# Fitting a helical minibinder to a DUF6794 protein

A phenylalanine in a short loop between helices marked the binding site on the target, a DUF6794 domain-containing protein from unclassified Xanthomonadaceae. Next to its broad aromatic ring came a glycine, with no side chain at all. All structures and binding effects described here were predicted by computation rather than measured in experiments.

Target sequence: MTWPRNVDKAVKRLLETLSAEEQEKIRVIPEDDLAGLHFGLGLWIRNEFGLWRGNRALSDSMCKEIYCHPDDLSGRIIRATWYQLQQQPATPEVP

Starting minibinder: SMAKRYLKKELRKELKKVKRKLKKPSEENRDMYEELKSNIEMFIKANVSVIQLQIFLFTVEPILA

Predicted complex (target, then binder):
């Protein structure tokens, strides 16, 4: 397994992992409520994308400071994913 | 409220799923599932809004599907 190396690849990987139903549930969350995803999807992102285990390419792609906390980095990935979902129309689930 | 009670009942179903994952001796994502279990237990006990419970449940279900 290889970790995504930048935010664009992280968003792509996340969207490939989520079903259309799961994408729709995220799409309809108001931006101000996205923090509620921290304890589930954010946890999964931090684990699966190696943010605690040295994925410096991904971290550095999102962080200009000396250090950015993985909680903040997963939040940036979630927001980027949410923003991309706003750019596409909702599609019906296939039966 | 009835909505909160329903959502917490659904979270208890997810709690059973994560406990099943943790019973596997070879579970390689054990640390993540332990934290997820703790988060589920916290939300079951918490006095949070219906919206917060809904978002949390929606984010948990795919991890444990």
């Amino acid at each position: 397994m290889t970790w995504p190396r930048n935010v664009d690849k992280a968003v792509k990987r996340l969207l490939e992992t989520l079903s259309a139903e799961e994408q729709e549930k995220i799409r309809v969350i108001p931006e101000d409520d996205l923090a509620g995803l921290h304890f589930g999807l954010g946890l999964w992102i931090r684990n699966e994308f190696g943010l605690w285990r040295g994925n410096r390419a991904l971290s550095d792609s999102m962080c200009k400071e000396i250090y950015c906390h993985p909680d903040d980095l997963s939040g940036r990935i979630i927001r980027a994913t949410w923003y991309q979902l706003q750019q596409q129309p909702a599609t019906p689930e296939v039966p | 409220s009835m909505a909160k009670r329903y959502l917490k009942k659904e979270l208890r179903k997810e709690l059973k799923k994560v406990k099943r994952k943790l019973k596997k001796p070879s579970e390689e994502n054990r640390d993540m599932y332990e934290e997820l279990k703790s988060n589920i237990e916290m939300f079951i006990k918490a006095n949070v809004s219906v919206i917060q419970l809904q978002i949390f449940l929606f984010t948990v279900e795919p991890i444990l599907a």

The binder's second and third helices met around that phenylalanine, target F39. Each mutant was made from the incumbent, the best design so far, and compared with it.

## The binder loop and the helix bearing target L43 and W44

The binder substitution E28D left predicted affinity about the same. Position 28 lay in a loop, where neither glutamate nor the shorter aspartate made lasting contact with the target.

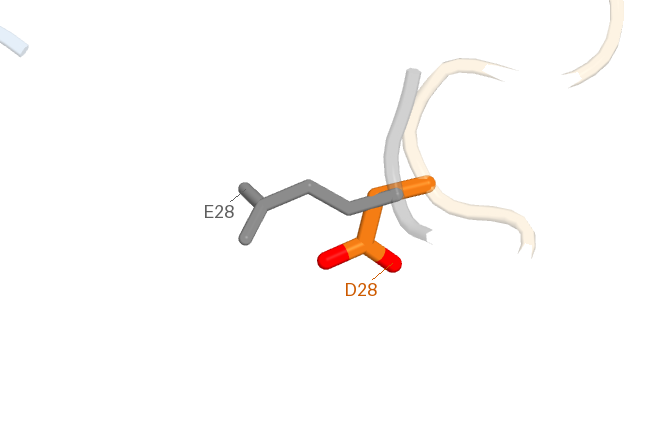
Binder E28D, with the old side chain gray and the new one orange; target residues, blue in other close-ups, were too distant to draw. Throughout, dashed lines are the polar contacts of just the one model drawn; the text counts only contacts that most of the models share.

I63L, in the binder's third helix, was computed to be roughly neutral. Both isomers rested against target G40 and W44, suggesting that this patch tolerated a shift in branching at constant size.

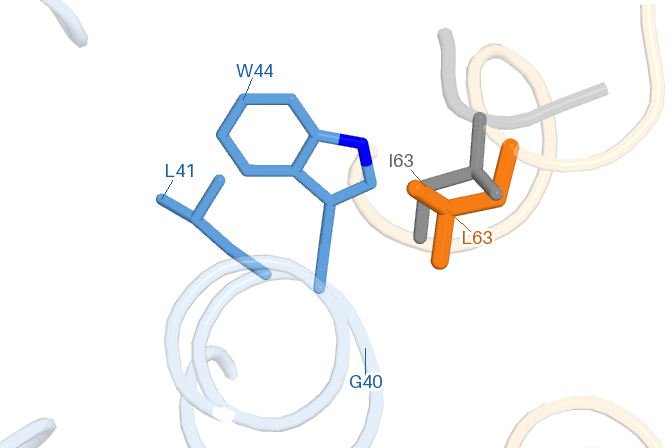
Binder I63L beside target G40, L41 and W44.

In the binder's second helix, E35I gave a comparable predicted binder. Isoleucine lay against target L43 just as glutamate had. Glutamate's methylene groups may already have supplied what nonpolar contact was useful there.

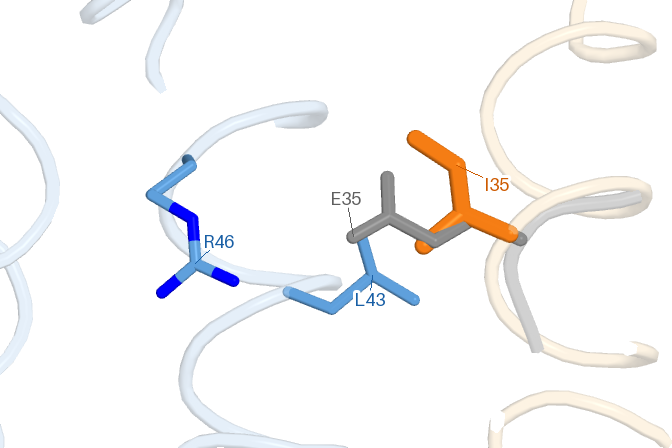
Binder E35I with target L43 and R46.

## The rim near target K25

The third-helix mutant E61Q was level with the incumbent by the score. Binder E61 only grazed target K25, and the neutral glutamine had no persistent partner. Any attraction between the opposite charges apparently contributed little.

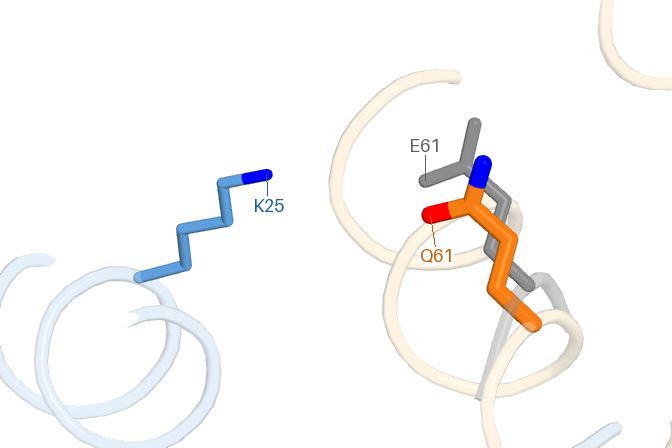
Binder E61Q near target K25.

E61D made no appreciable difference to predicted affinity. Aspartate kept the charge but lost the faint contact with target K25, while binder F58 gained packing against target E22. The starting design remained the incumbent.

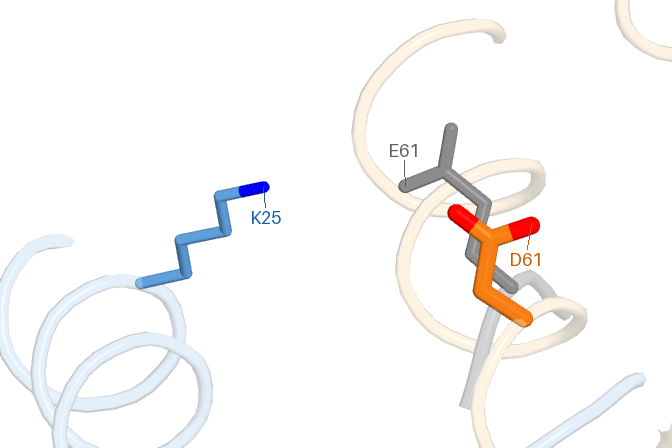
Binder E61D near target K25.

## Packing along the second and third helices

With L36D, in the binder's second helix, predicted affinity decreased. Leucine had leaned on target L43, whereas the mutant could not be placed reliably on the target, leaving its contacts unknown. A short, charged side chain was plausibly a poor replacement in a leucine-to-leucine contact, since burying a carboxylate costs favorable interactions with water.

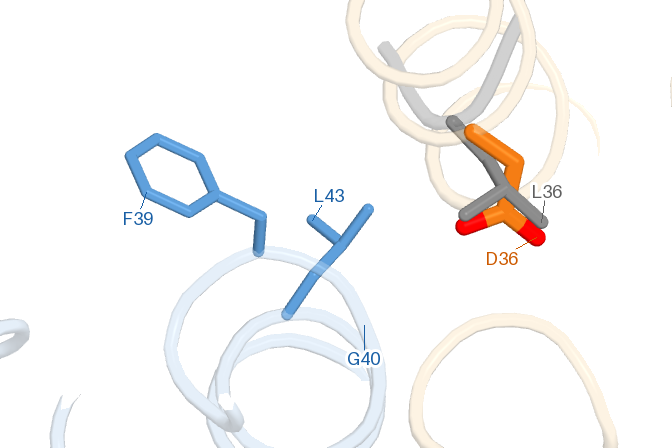
Binder L36D laid onto the earlier design's pose, with target F39, G40 and L43.

P62I, in the binder's third helix, produced a far better predicted binder and became the incumbent. Proline had touched target E22; isoleucine kept that contact and also reached target L18, while binder F58 picked up packing against E22. The added hydrophobic contact probably helped. Replacing proline also restored a backbone amide hydrogen, which may have steadied the helix. The F58 contact alone seemed a weaker explanation, because it had appeared with E61D without benefit.

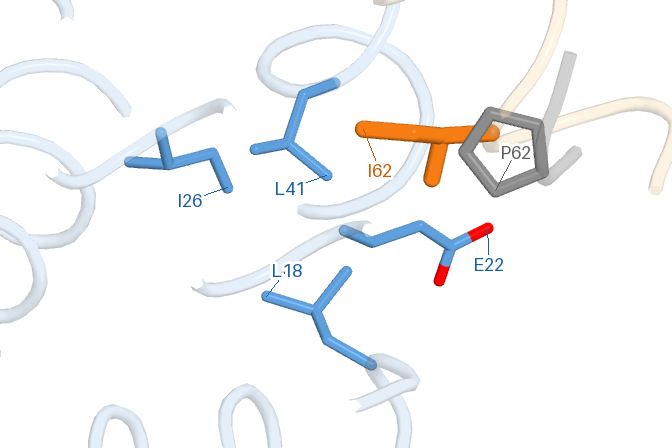
Binder P62I among target L18, E22, I26 and L41.

On the design carrying I62, the loop substitution E28D was about equally likely to bind, by the model. Neither acidic side chain settled against the target, and E28 stayed.

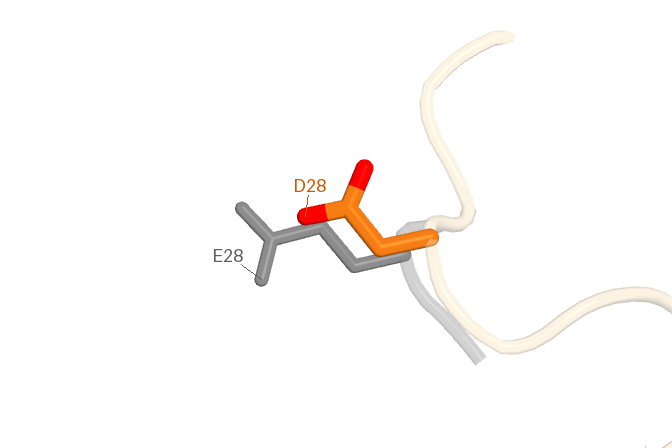
Binder E28D, with no target residue near enough to draw.

## The surface around target L37 and G40

I55F, in the binder's third helix, was computed to be strongly unfavorable. Isoleucine had nestled among target I29, D33, G36 and L37, but no dependable binding arrangement emerged with phenylalanine. The rigid ring may have been too large for a space that suited a compact aliphatic group.

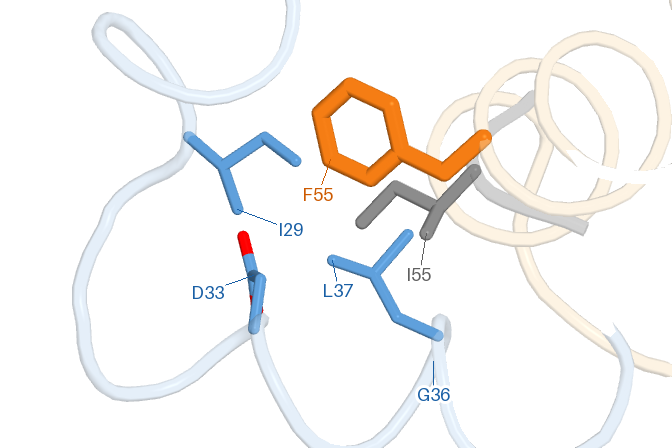
Binder I55F with target I29, D33, G36 and L37.

The second-helix mutant L36I was inferior by the score. Both residues contacted target L43, so the contacts alone did not explain the loss. Together with L36D, this suggested a need for leucine's shape as well as its nonpolar character. Isoleucine branches closer to the backbone, which alters its reach and suits a helix somewhat less.

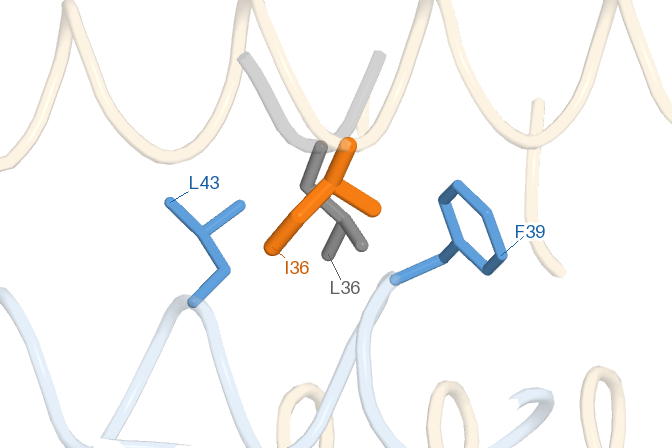
Binder L36I beside target F39 and L43.

Predicted affinity increased with T59S, in the binder's third helix, and it joined I62 in the incumbent. Like threonine, serine sat against target L37 and G40 and hydrogen-bonded to the backbone of target L41. The unchanged partners offered no direct explanation. Shedding a methyl group while keeping the hydroxyl may have eased a close approach to the target's main chain.

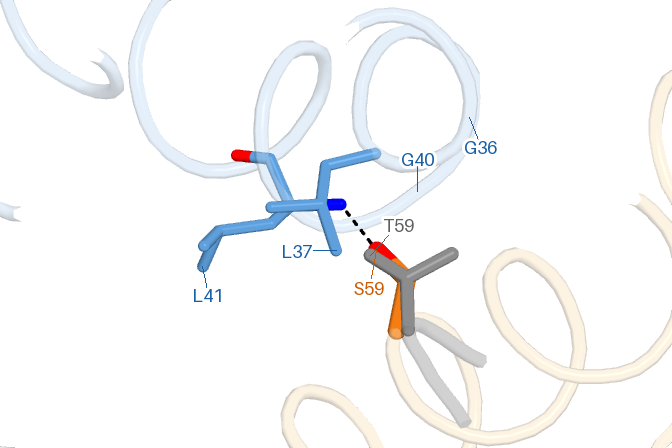
Binder T59S with target G36, L37, G40 and L41.

With I62 and S59 in place, E28D was computed to be neither favorable nor unfavorable. This binder loop position still formed no stable contact with either side chain.

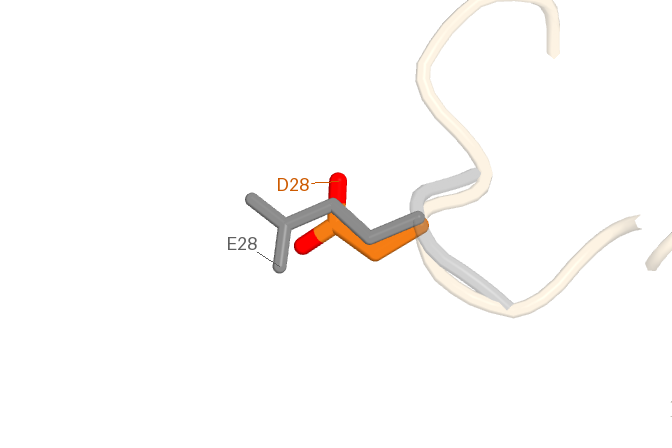
Binder E28D, with the target's residues too far away to be shown.

## The aromatic side chains of target F39 and W44

F43Y, in the binder's second helix, roughly tied with the incumbent by the score and was not kept. Either ring packed against target F39, and tyrosine's extra hydroxyl seemed to add neither a useful interaction nor an obstacle.

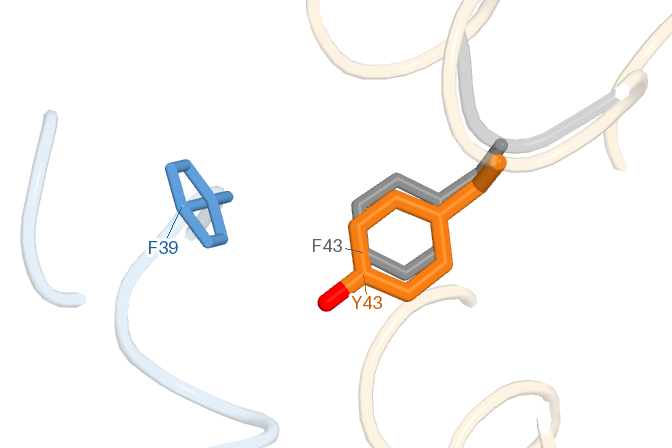
Binder F43Y next to target F39.

The third-helix mutant I63V was more likely to bind, by the model, and was carried forward with S59 and I62. Valine met target G40 and W44 as isoleucine had, so no new partner accounted for the gain. Since the equally large leucine had been neutral, albeit in an earlier background, reduced bulk may have allowed a more comfortable fit against the glycine and tryptophan.

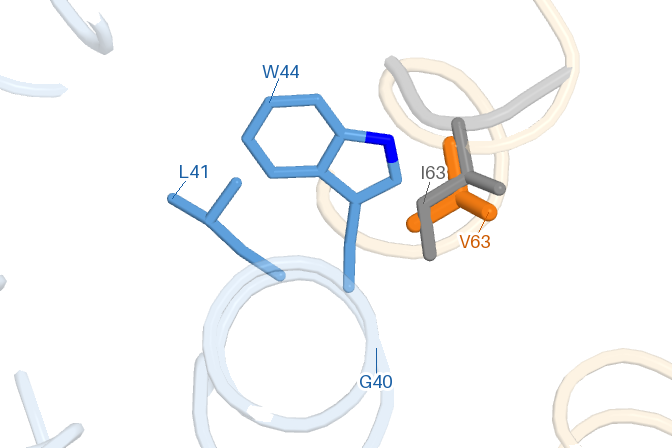
Binder I63V beside target G40, L41 and W44.

## The target stretch from D33 to L41

I51T, in the binder's third helix, left predicted affinity essentially unchanged, and I51 was retained. Both side chains merely brushed target D33, consistent with a peripheral position that accepted either polar or nonpolar chemistry.

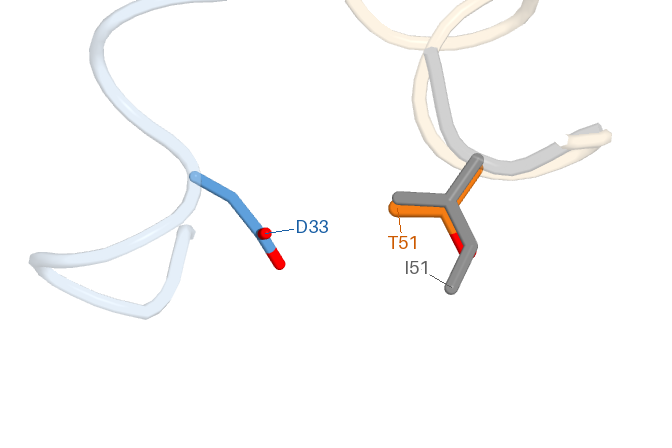
Binder I51T near target D33.

S59E yielded a poorer predicted binder. In this incumbent, binder S59 hydrogen-bonded to the backbones of both target L37 and L41, while lying against L37 and G40. Glutamate preserved the packing and the L41 bond but lost the bond to L37. Its carboxylate could not donate a hydrogen bond as a hydroxyl can, and its size and charge probably suited the site poorly. Serine's advantage over both threonine and glutamate pointed to limited room.

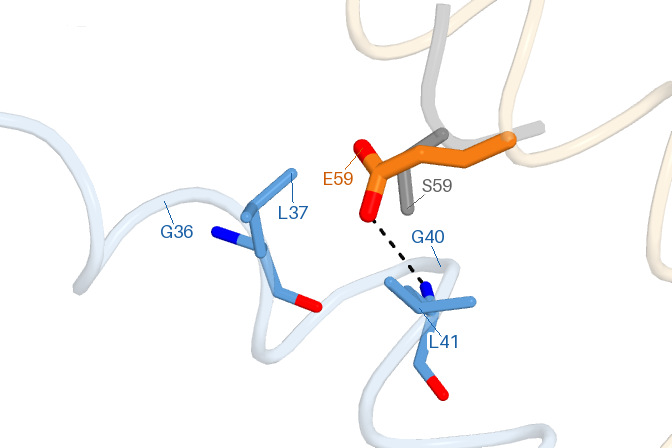
Binder S59E with target G36, L37, G40 and L41.

## The whole interface

The best design combined T59S, P62I and I63V. It was a far better predicted binder than the starting design, and its interface was modelled with confidence.

Final minibinder: SMAKRYLKKELRKELKKVKRKLKKPSEENRDMYEELKSNIEMFIKANVSVIQLQIFLFSVEIVLA

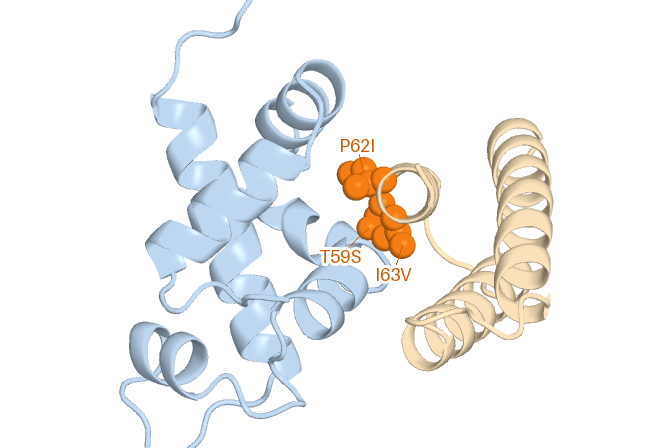
The final complex, with the target pale blue, the binder pale orange and the side chains changed by T59S, P62I and I63V as orange spheres.

Around target F39, the modelled interface rested on binder M42, F43 and F56, with binder N39 hydrogen-bonding to the backbone of F39. Binder M32 lay against target L43, W44 and N47, binder N29 bonded to N47, and binder F58 spanned target E22, K25, I26 and L37. Of these binder positions, only 43 was varied, and it accepted either phenylalanine or tyrosine. The substitutions tried at binder positions 28, 35, 51 and 61 mattered little.

For this target, the predictions favored closely sized side chains on the binder: leucine at 36 against target L43, isoleucine at 55 by target I29 and L37, a small hydroxyl-bearing serine at 59 against the target backbone, isoleucine at 62 reaching target L18, and a compact valine at 63 over target G40 and W44. They argued against aspartate or isoleucine at 36, a bulky phenylalanine at 55, a long, charged glutamate at 59 and proline at 62.